The target is a DUF1367 family protein from Pseudomonadota, a family named for its unknown function. The site is a broad, greasy surface built mainly from helices, with Leu65, Leu72, Phe131, Tyr132, Met135, Ile142, Trp147, Ile159 and Met162 among its nonpolar and aromatic residues. Charged residues are scattered through and around it: Glu61, Glu75 and Glu156 are acidic, while Arg64, Arg136 and Arg140 are basic. A binder therefore has to bury nonpolar side chains without stranding a charge, and to place its own charges opposite the right partners. The starting binder is a 72-residue minibinder of three helices, with helices 1 and 3 supplying most of the contacts. Everything below is computed: a structure prediction model supplies both the complexes and the interface score behind each call, and nothing is assayed.

Target sequence: MGKSKRPRVYMRARKLIDPATGQMVGAFMPAGAADASIVRGRGYKDGELLRADLFLPRNPEFHRLAHALGGLVAENIEGFEGLDHHQAIKRLQEKSGEGCEITRTEVPGFGVLEHRAPYSIAFDEMDQAEFYKLMRALCRFIASEYWPHLEPEQVEEMIELMPTEAA

Starting binder sequence: MRRERRERKLEELRRLLAFLREMVREEVEEEARERGITDPEEIERRIREALKEFPAIFAMAALSIRREARRE

Predicted starting complex, target first:
Amino acid sequence: MGKSKRPRVYMRARKLIDPATGQMVGAFMPAGAADASIVRGRGYKDGELLRADLFLPRNPEFHRLAHALGGLVAENIEGFEGLDHHQAIKRLQEKSGEGCEITRTEVPGFGVLEHRAPYSIAFDEMDQAEFYKLMRALCRFIASEYWPHLEPEQVEEMIELMPTEAA
Amino acid sequence: MRRERRERKLEELRRLLAFLREMVREEVEEEARERGITDPEEIERRIREALKEFPAIFAMAALSIRREARRE
């Protein structure tokens, strides 16, 4: 029997009124209807002691990093001029095949046509492992396609030029 | 105003690269735990190798920083 992975529950910090005392207290609530449904399905009872590990989600930063990549590509890569960050990412998805629905249709007289339809990616809703793999794939594609002579030693030097922590 | 906007753009880029470095560390450390690797020096080496899997963003960021340095 295999183990099923429990879905994540997102919480929102709120100030609520305690009905017993009438005083404002800090609380954590399910962030939306989907999170509330998950909690309800787990069957926690009123007054039950729970242990929670709470983390600030990194999802807004995923969106910001993806936008930064798109902007950098539009600034630095021939063929992407004039695109905004969103358009640049979409084009990267198309050219790389990453984050695309791929459809192959046999057309008489022309053979097989491949169509790549890039998904609209909600970066701020991605799991970190998924986002990590996607960003890595896009960065590797850009380097291999547009900078085929970029050596690992050069990349290492560029990494060393960047701060390890933002001030 | 124009100089201030460029400085803000570079600051945001540095912040996002710091975020990227931390994300890479977290993924490498998770993989290391799964494999039973505990040597801190080996983990740091793996982090450095993993950062090289993001060549394009570091290359383009370096170009942006160099461009701004030349304008001063």
């Amino acid at each position: 029997m295999g183990k099923s992975k429990r879905p994540r529950v997102y919480m929102r910090a709120r100030k609520l009124i305690d009905p017993a005392t009438g005083q404002m207290v800090g609380a954590f609530m399910p962030a939306g209807a989907a999170d509330a449904s998950i909690v309800r399905g787990r069957g926690y009872k009123d007054g039950e002691l729970l242990r929670a590990d709470l983390f600030l989600p990194r999802n807004p930063e995923f969106h910001r990093l993806a936008h930064a990549l798109g902007g950098l590509v539009a600034e630095n890569i021939e063929g992407f001029e004039g695109l905004d960050h969103h358009q640049a990412i979409k084009r990267l998805q198309e050219k790389s095949g990453e984050g695309c629905e791929i459809t192959r249709t046999e057309v008489p007289g022309f053979g097989v046509l491949e169509h790549r339809a890039p998904y609209s990616i909600a970066f701020d809703e991605m799991d970190q492992a998924e986002f990590y793999k996607l960003m890595r794939a896009l960065c590797r594609f850009i380097a291999s396609e547009y900078w085929p002579h970029l050596e690992p030693e050069q990349v290492e030097e560029m990494i060393e030029l960047m701060p390890t922590e933002a001030a | 105003m124009r100089r201030e906007r460029r400085e803000r753009k570079l600051e945001e880029l540095r912040r996002l690269l710091a975020f990227l470095r931390e994300m890479v560390r977290e993924e490498v450390e998770e993989e290391a735990r799964e494999r039973g690797i505990t040597d801190p020096e080996e983990i740091e080496r793996r982090i450095r190798e993993a950062l090289k899997e993001f060549p394009a963003i570091f290359a383009m960021a370096a170009l942006s920083i160099r461009r701004e340095a030349r304008r001063e």

The starting binder is the first current lead. Each step mutates the current lead, and a variant replaces it only if it is predicted to bind better.

### Step 1: F19W/R21K/I57P

The F19W/R21K/I57P variant of the binder is predicted to lose much of its affinity, so the starting design stays the current lead. On helix 1, Phe19 lies against target Glu61, Phe62 and Leu65; Trp19 keeps all three and adds Phe131. Arg21, which hydrogen-bonds to the target backbone at Ile159 and Met162, becomes a lysine without a lasting contact. On helix 3, residue 57 trades Cys139 for Ile142 and Trp147. The lost backbone hydrogen bonds may contribute, but the three mutations are not separated.

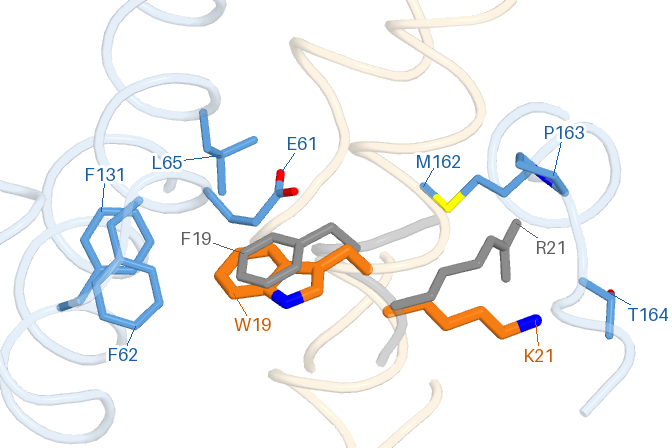
Close-up of F19W and R21K near target residues Glu61, Phe62, Leu65, Phe131 and Met162, with old side chains gray, new ones orange and the target blue. Each close-up shows one of several predicted models, with close polar atoms joined by dashes; the text counts only contacts that most of the models share.

### Step 2: L13R/E27G/A62L

What is modeled in this case is L13R/E27G/A62L, and it appears to impair binding to the target severely; the lead is unchanged. In the lead, Leu13 on helix 1 rests on target Leu72, Glu27 further along hydrogen-bonds with Gln128 and touches Tyr132, and Ala62 on helix 3 only grazes Met158 and Met162. The variant has no reliable predicted placement, so its new contacts cannot be read. One plausible problem is the charge that Arg13 would bring to a leucine contact.

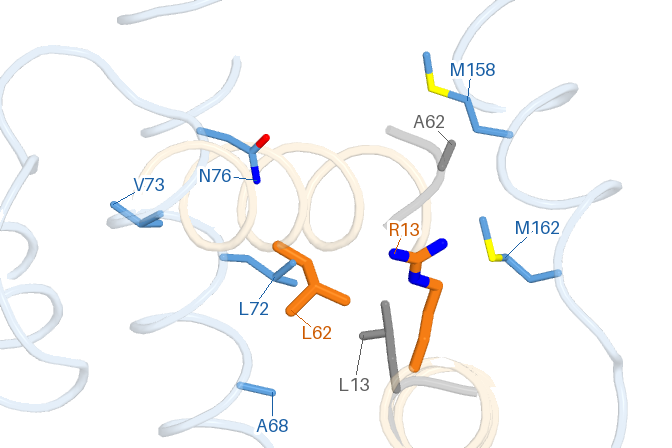
Close-up of L13R and A62L near target Leu72, Met158 and Met162, with the variant laid onto the earlier design's pose.

### Step 3: E53W/I57V/F58A

The binder with E53W/I57V/F58A should, by prediction, bind the target far less avidly than the current lead, which is kept. Glu53, on helix 2, lies against target Arg136 and forms a salt bridge with Arg140. Ile57 and Phe58, on helix 3, meet Cys139 and the Ile159/Met162 pair respectively. The variant's pose is too uncertain to show what replaces these contacts. Tryptophan cannot supply the negative charge of Glu53, and alanine is much smaller than phenylalanine; either change could contribute.

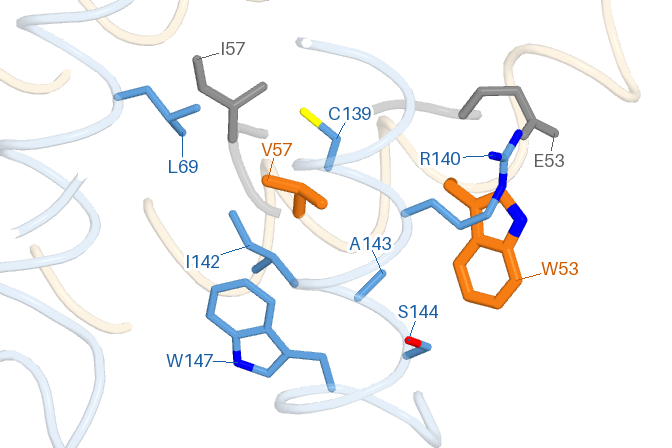
Close-up of E53W and I57V near target Cys139, Arg140, Ile142 and Trp147.

### Step 4: L16R/A61R/R67H

Mutation: L16R/A61R/R67H; predicted binding call: strongly weakened relative to the current lead, which stands. Leu16 on helix 1 covers target Arg64 and Leu65. On helix 3, Ala61 makes slight contact with Met162, and Arg67 hydrogen-bonds with Asn76. No dependable interface is predicted for the variant. A likely difficulty is that Arg16 would put a positive charge where the lead's leucine meets a leucine and another arginine, although the other two mutations may matter as well.

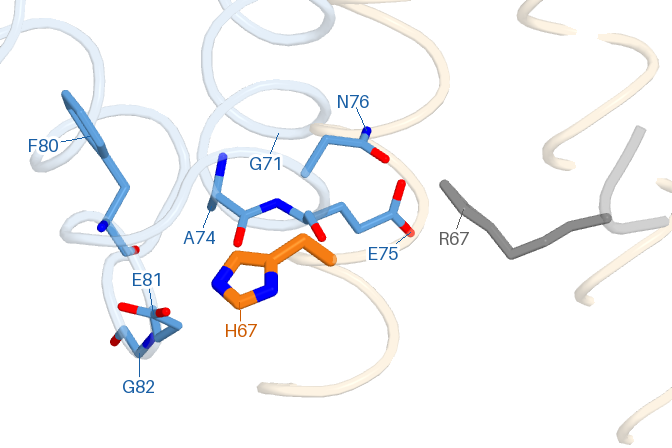
Close-up of R67H near target Glu75 and Asn76, with the variant laid onto the earlier design's pose.

### Step 5: F19R/E53W

The F19R/E53W variant of the binder loses a great deal of affinity in the prediction, and the lead does not change. Phe19 fills a spot beside target Glu61, Phe62 and Leu65, while Glu53 on helix 2 pairs with Arg140 and touches Arg136. Again the model settles on no trustworthy arrangement. Arg19 might attract Glu61, but it gives up an aromatic ring next to Phe62 and Leu65, and Trp53 again removes an acid that faces two arginines. The share of each is unknown.

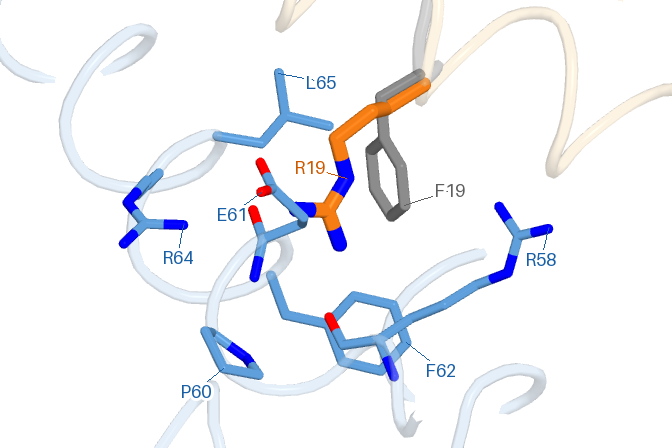
Close-up of F19R near target Glu61, Phe62, Arg64 and Leu65, with the variant laid onto the earlier design's pose.

### Step 6: A56F/I65M

What is modeled in this case is A56F/I65M, and it appears to impair binding to the target, so the lead is retained. Ala56 sits early in helix 3 against target Cys139 and Ile142. Phe56 keeps Ile142 and reaches Ile77, but leaves Cys139. Further along the helix, Met65 loses the contact Ile65 makes with Met162. Leu63 gains Trp147, while Pro55 loses Ala143. The far larger side chain at position 56 probably fits this close contact less well, though I65M may share the blame.

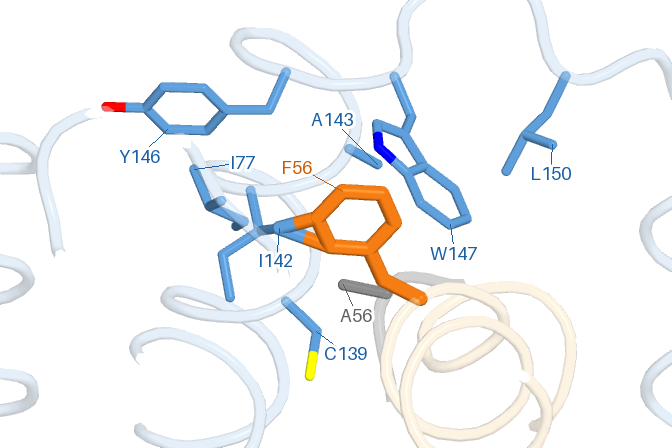
Close-up of A56F near target Ile77, Cys139, Ile142 and Trp147.

### Step 7: R15S/F54L

The binder with R15S/F54L should bind the target far less avidly than the current lead, according to the model, and is not carried forward. Arg15 on helix 1 makes a salt bridge with target Glu61, although Arg64 is close by; Ser15 merely brushes Leu65. Phe54, in the loop before helix 3, touches Tyr132, Met135, Arg136 and Cys139, whereas Leu54 keeps only a light touch on Cys139. The whole binder shifts, and Phe19 moves onto Tyr132 and Met135. Losing both a charge pair and a broad aromatic contact is a reasonable explanation.

### Step 8: V24M/E27Q

Mutation: V24M/E27Q; predicted binding call: strongly weakened relative to the current lead, which remains. Both positions are on helix 1. Val24 rests on target Tyr132, and Met24 only skims Tyr132 and Arg136. Gln27 exchanges Glu27's hydrogen bond with Gln128 and its contact with Tyr132 for a hydrogen bond with Arg136. Elsewhere, Arg48 pairs with Glu160, Glu53 with Arg136, and Ser64 hydrogen-bonds with Asn76. With so many polar gains, the contacts do not clearly explain so large a drop; weaker cover over Tyr132 is one possibility.

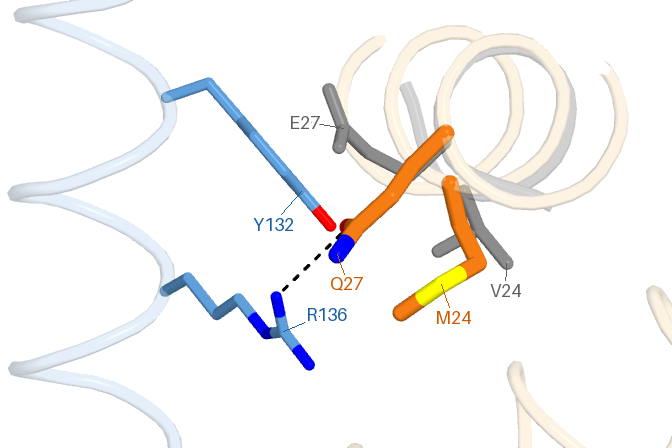
Close-up of V24M and E27Q near target Tyr132 and Arg136, with the old binder laid onto the new pose.

### Step 9: L13F/L17V/F58I

The L13F/L17V/F58I variant of the binder is predicted to lose much of its affinity, leaving the lead in place. The mutated residues hold most of their ground: Phe13 still meets target Leu72, Val17 still meets Met162, and Ile58 keeps Ile159 and Met162 while adding Val155 and Met158. Around them, Lys52 loses Val155, Pro55 loses Ala143 and Ile65 loses Met162, while Glu53 gains a contact with Arg140. These modest changes do not account for the size of the loss.

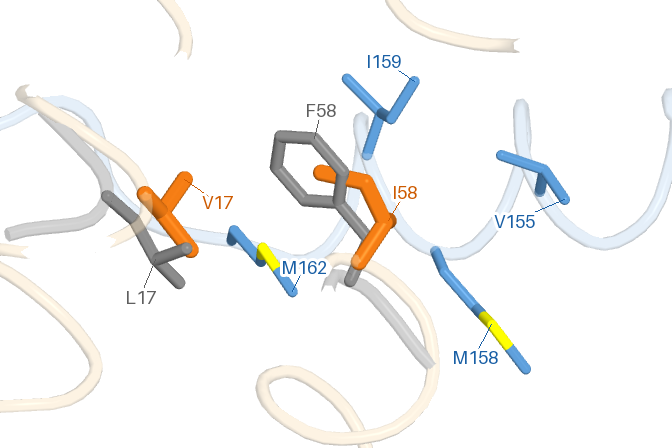
Close-up of L17V and F58I near target Val155, Met158, Ile159 and Met162.

### Step 10: E22P/L63W

What is modeled in this case is E22P/L63W, and it appears to impair binding to the target severely, so the lead holds. Glu22 lies within helix 1 and has no lasting target contact; Leu63 on helix 3 lightly touches target Asn76 and Trp147. The variant lacks a reliable predicted pose. Proline inside a helix interrupts its backbone hydrogen bonding, so E22P could plausibly disturb the helix that carries many of the contacts. The bulkier Trp63 may also play a part.

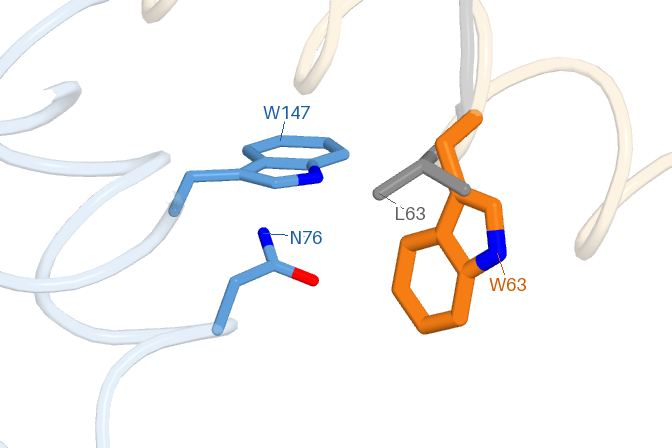
Close-up of L63W near target Asn76 and Trp147.

### Step 11: F58Y/R67W

The binder with F58Y/R67W should bind the target less avidly than the current lead, by the model's estimate, and is set aside. Both residues are on helix 3. Tyr58 keeps Phe58's contacts with target Ile159 and Met162, but adds a polar hydroxyl to a largely nonpolar contact. Trp67 gives up Arg67's hydrogen bond with Asn76 and only grazes that residue. The lost hydrogen bond is the clearest visible change, though the two mutations are not tested apart.

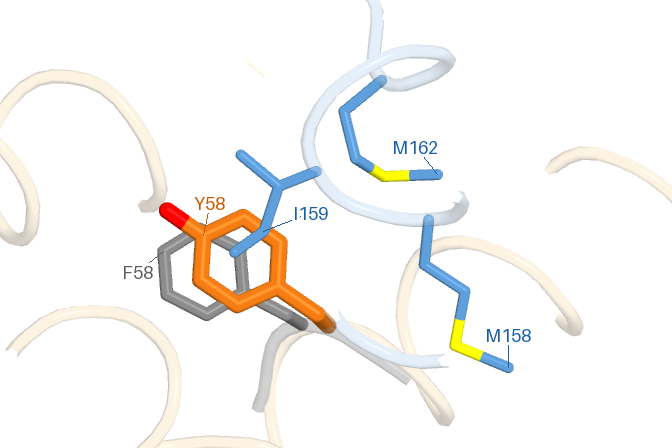
Close-up of F58Y near target Met158, Ile159 and Met162.

### Step 12: K9E/F19N

Mutation: K9E/F19N; predicted binding call: strongly weakened relative to the current lead, which is kept. Near the start of helix 1, Lys9 forms a salt bridge with target Glu75; Glu9 has the same charge as Glu75 and no steady contact, and the binder's Arg6 takes over the pairing. Asn19 retains only a faint contact with Glu61, losing Phe62 and Leu65. Met23 moves from Gln128, Phe131 and Tyr132 to Glu61 and Phe62. Since the Glu75 salt bridge is replaced, the smaller, polar Asn19 is the likelier weakness, but this is not isolated.

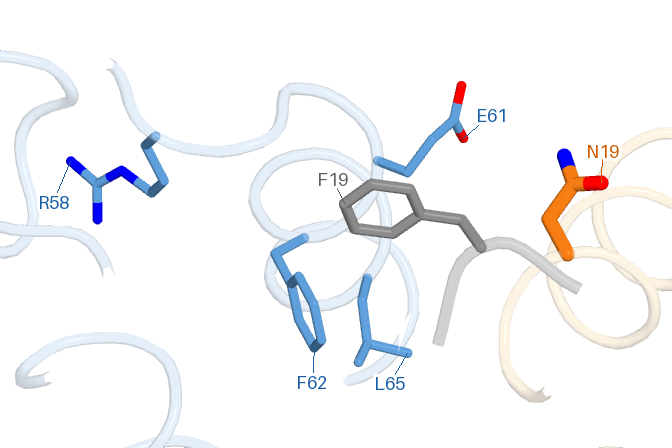
Close-up of F19N near target Glu61, Phe62 and Leu65.

### Step 13: R15H/F19A/F54V

The R15H/F19A/F54V variant of the binder loses a great deal of affinity in the prediction, and the lead stays as it is. The lead's Arg15 pairs with target Glu61, Phe19 covers Glu61, Phe62 and Leu65, and Phe54 spans Tyr132, Met135, Arg136 and Cys139. The variant's predicted pose is not dependable enough to give new contacts. Two aromatic side chains shrink at once, which probably leaves less nonpolar surface to bury, but the effect of each mutation remains unknown.

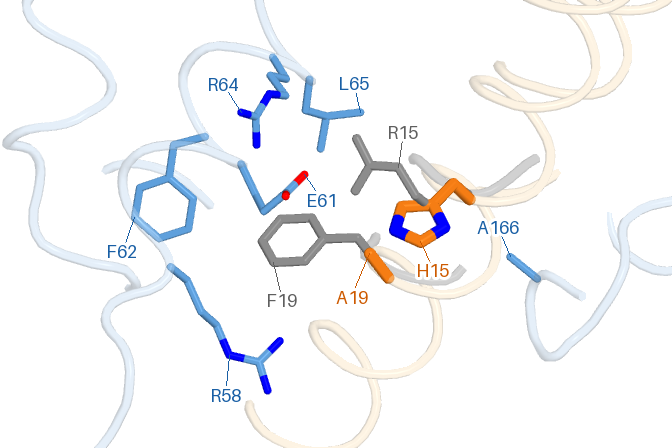
Close-up of R15H and F19A near target Glu61, Phe62, Arg64 and Leu65, with the variant laid onto the earlier design's pose.

### Step 14: A18V/P55Q/I57T

What is modeled in this case is A18V/P55Q/I57T, and it appears to impair binding to the target; the lead is not replaced. Val18 on helix 1 loses Ala18's contact with target Glu165. At the start of helix 3, Gln55 swaps Cys139, Ala143 and Val155 for Met162, while Thr57 keeps Cys139 and adds Trp147. The binder shifts: Glu53 now pairs with Arg136, but Lys9 loses its salt bridge with Glu75 and Arg21 its hydrogen bond to the Ile159 backbone. Polar Gln55 may suit this nonpolar spot poorly, though the shift blurs any single cause.

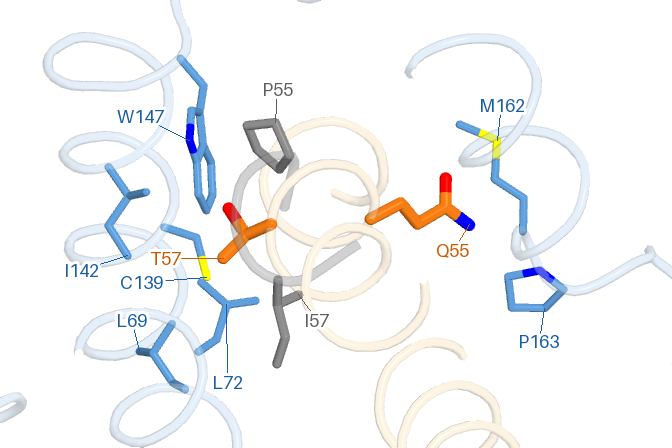
Close-up of P55Q and I57T near target Cys139, Ile142, Trp147 and Met162.

### Step 15: F19W/E26R/E30R

The binder with F19W/E26R/E30R should, by prediction, bind the target more avidly than the current lead, and it becomes the new lead. All three positions are on helix 1. Trp19 lies against target Arg64 and Leu65, giving up Glu61 and Phe62. Glu26 only hydrogen-bonds with Gln128; Arg26 keeps a hydrogen bond there, adds one from its backbone and forms a salt bridge with Glu61. Arg30 lightly touches Gln128 and Ala129, where Glu30 had no steady contact. Met23 also gains Leu65 and Met135. The new charge pair with Glu61 is a plausible source of the gain, but the mutations come together.

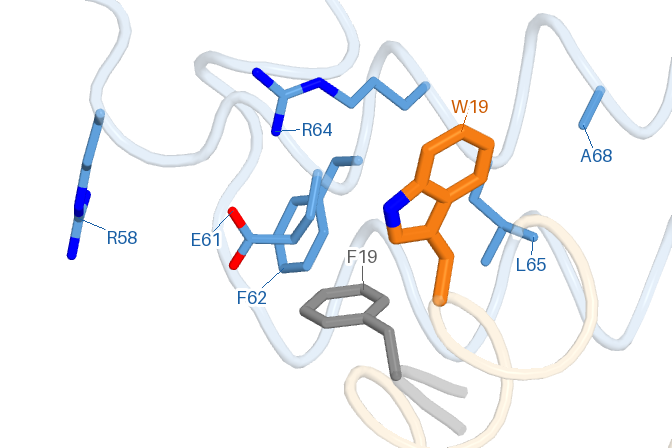
Close-up of F19W near target Glu61, Phe62, Arg64 and Leu65.

### Step 16: E27N/A61V

Mutation: E27N/A61V; predicted binding call: improved relative to the current lead, so both mutations are carried forward. Asn27 on helix 1 loses Glu27's hydrogen bond with target Gln128 but stays against Tyr132. On helix 3, Val61 keeps Ala61's contact with Met162 and adds Leu72. Some neighboring contacts disappear: Pro55 with Ala143, Ile57 with Cys139 and Ile65 with Met162. The larger nonpolar side chain at 61 probably helps by covering more of the greasy surface, although E27N is not tested alone.

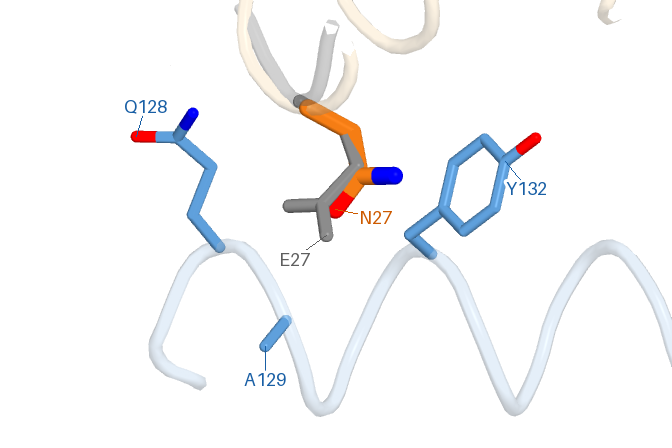
Close-up of E27N near target Gln128, Ala129 and Tyr132.

### Step 17: M23F/K52R/M60A

The M23F/K52R/M60A variant of the binder is predicted to lose much of its affinity, so the lead from step 16 stays. On helix 1, Phe23 keeps target Phe131 and Tyr132 but exchanges Leu65 and Met135 for Phe62 and Gln128. On helix 2, Arg52 preserves Lys52's salt bridge with Glu156. On helix 3, Met60 spans Leu72, Val73, Asn76, Ile77 and Trp147, and Ala60 retains only Trp147. That shrinkage is the most visible loss and a likely contributor, with M23F a possible second.

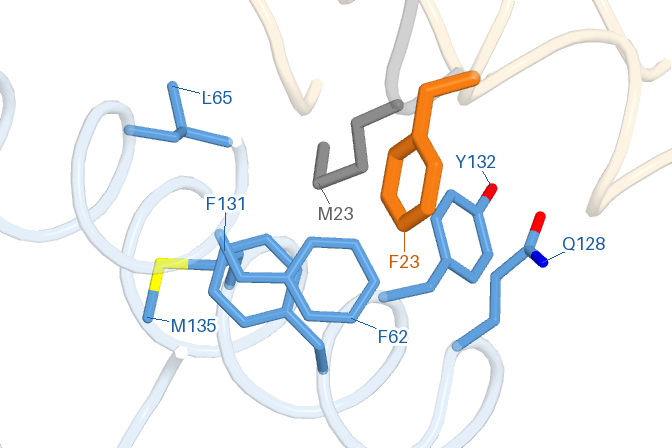
Close-up of M23F near target Phe62, Leu65, Phe131, Tyr132 and Met135.

### Step 18: R21K/M23F

What is modeled in this case is R21K/M23F, and it appears to impair binding to the target severely; the lead is retained. On helix 1, Lys21 gains a hydrogen bond to the target backbone at Ile159, where the lead's Arg21 has no steady contact. Phe23 again loses Leu65 and Met135 and gains Phe62. Trp19 leaves Arg64, Leu17 leaves Pro163, and Arg26 loses its hydrogen bond with Asn59. Lys21's gain makes M23F the likelier problem, but the contacts do not settle it.

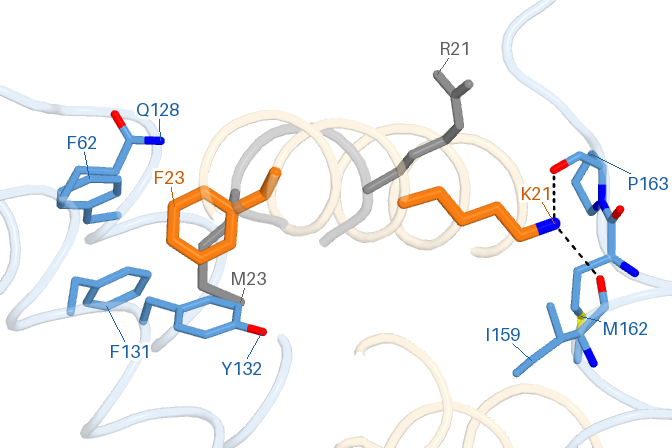
Close-up of R21K and M23F near target Phe62, Phe131, Tyr132, Ile159 and Met162.

### Step 19: L20W/A56S

The binder with L20W/A56S should bind the target far less avidly than the current lead, according to the model, and the lead is unchanged. Leu20 on helix 1 rests on target Leu65; Ala56 on helix 3 sits among Cys139, Ile142, Ala143 and Trp147. No reliable pose emerges for the variant, so its contacts are unknown. Trp20 is much bulkier than leucine, and Ser56 brings a hydroxyl to a mostly nonpolar pocket; either could be unfavorable.

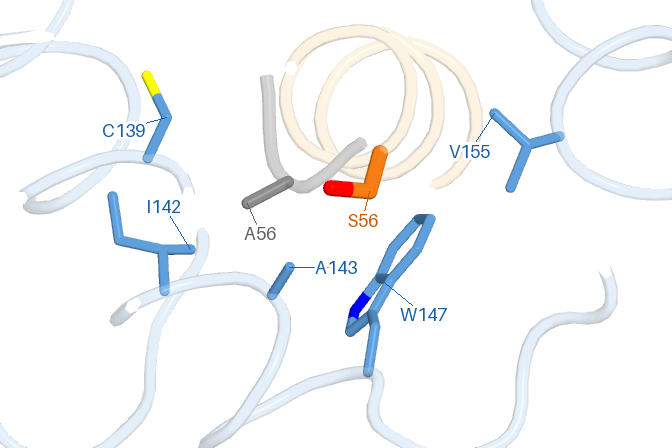
Close-up of A56S near target Cys139, Ile142, Ala143 and Trp147.

### The best design and what the site favors

The overall best is the step 16 variant, which differs from the start by F19W/E26R/E27N/E30R/A61V and is predicted to bind far better than the starting design.

Final binder sequence: MRRERRERKLEELRRLLAWLREMVRRNVEREARERGITDPEEIERRIREALKEFPAIFAMVALSIRREARRE

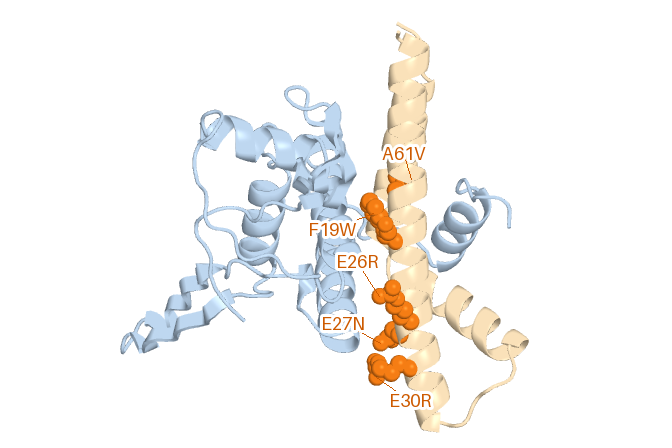
The whole final complex, with the target pale blue, the binder pale orange and the side chains that differ from the start shown as orange spheres.

The predictions favor a binder that lays a nonpolar face across this target and sets charges around it. On helix 1, Leu16, Leu20 and Met23 gather around target Leu65, with Met23 also reaching Phe131, Tyr132 and Met135. Both variants with phenylalanine at 23 fare much worse, though each carries another mutation. Position 19 favors a large aromatic: asparagine, alanine and arginine appear only in strongly weakened variants, while tryptophan appears in one weakened and one improved variant, so its value depends on its companions.

In the loop and on helix 3, the favored pattern is Phe54 over Tyr132, Met135, Arg136 and Cys139; small, nonpolar Ala56 beside Cys139 and Ile142; Phe58 against Ile159 and Met162; and long Met60 across Leu72, Ile77 and Trp147. Every replacement tried at these positions accompanies a predicted loss, but always alongside another mutation. Position 61 appears to welcome a modest nonpolar side chain such as valine, whereas its arginine variant fares badly in mixed company.

Charges should oppose their partners. The predictions favor a basic residue at 9 for Glu75, Arg26 for Glu61, a basic residue at 52 for Glu156, and Glu53 for Arg136. Arg67 is worth keeping for its hydrogen bond with Asn76. Position 27 is subtler: asparagine appears in an improved variant, while glutamine and glycine appear in weakened ones, so the hydrogen bond with Gln128 seems dispensable there.

What to avoid, with the same caution about combined mutations, is a charge within the leucine-rich contacts, a proline inside helix 1, the loss of the acid at 53, and a trimmed side chain where a broad one covers the target. New polar contacts alone are a poor guide, since several weakened variants gain them.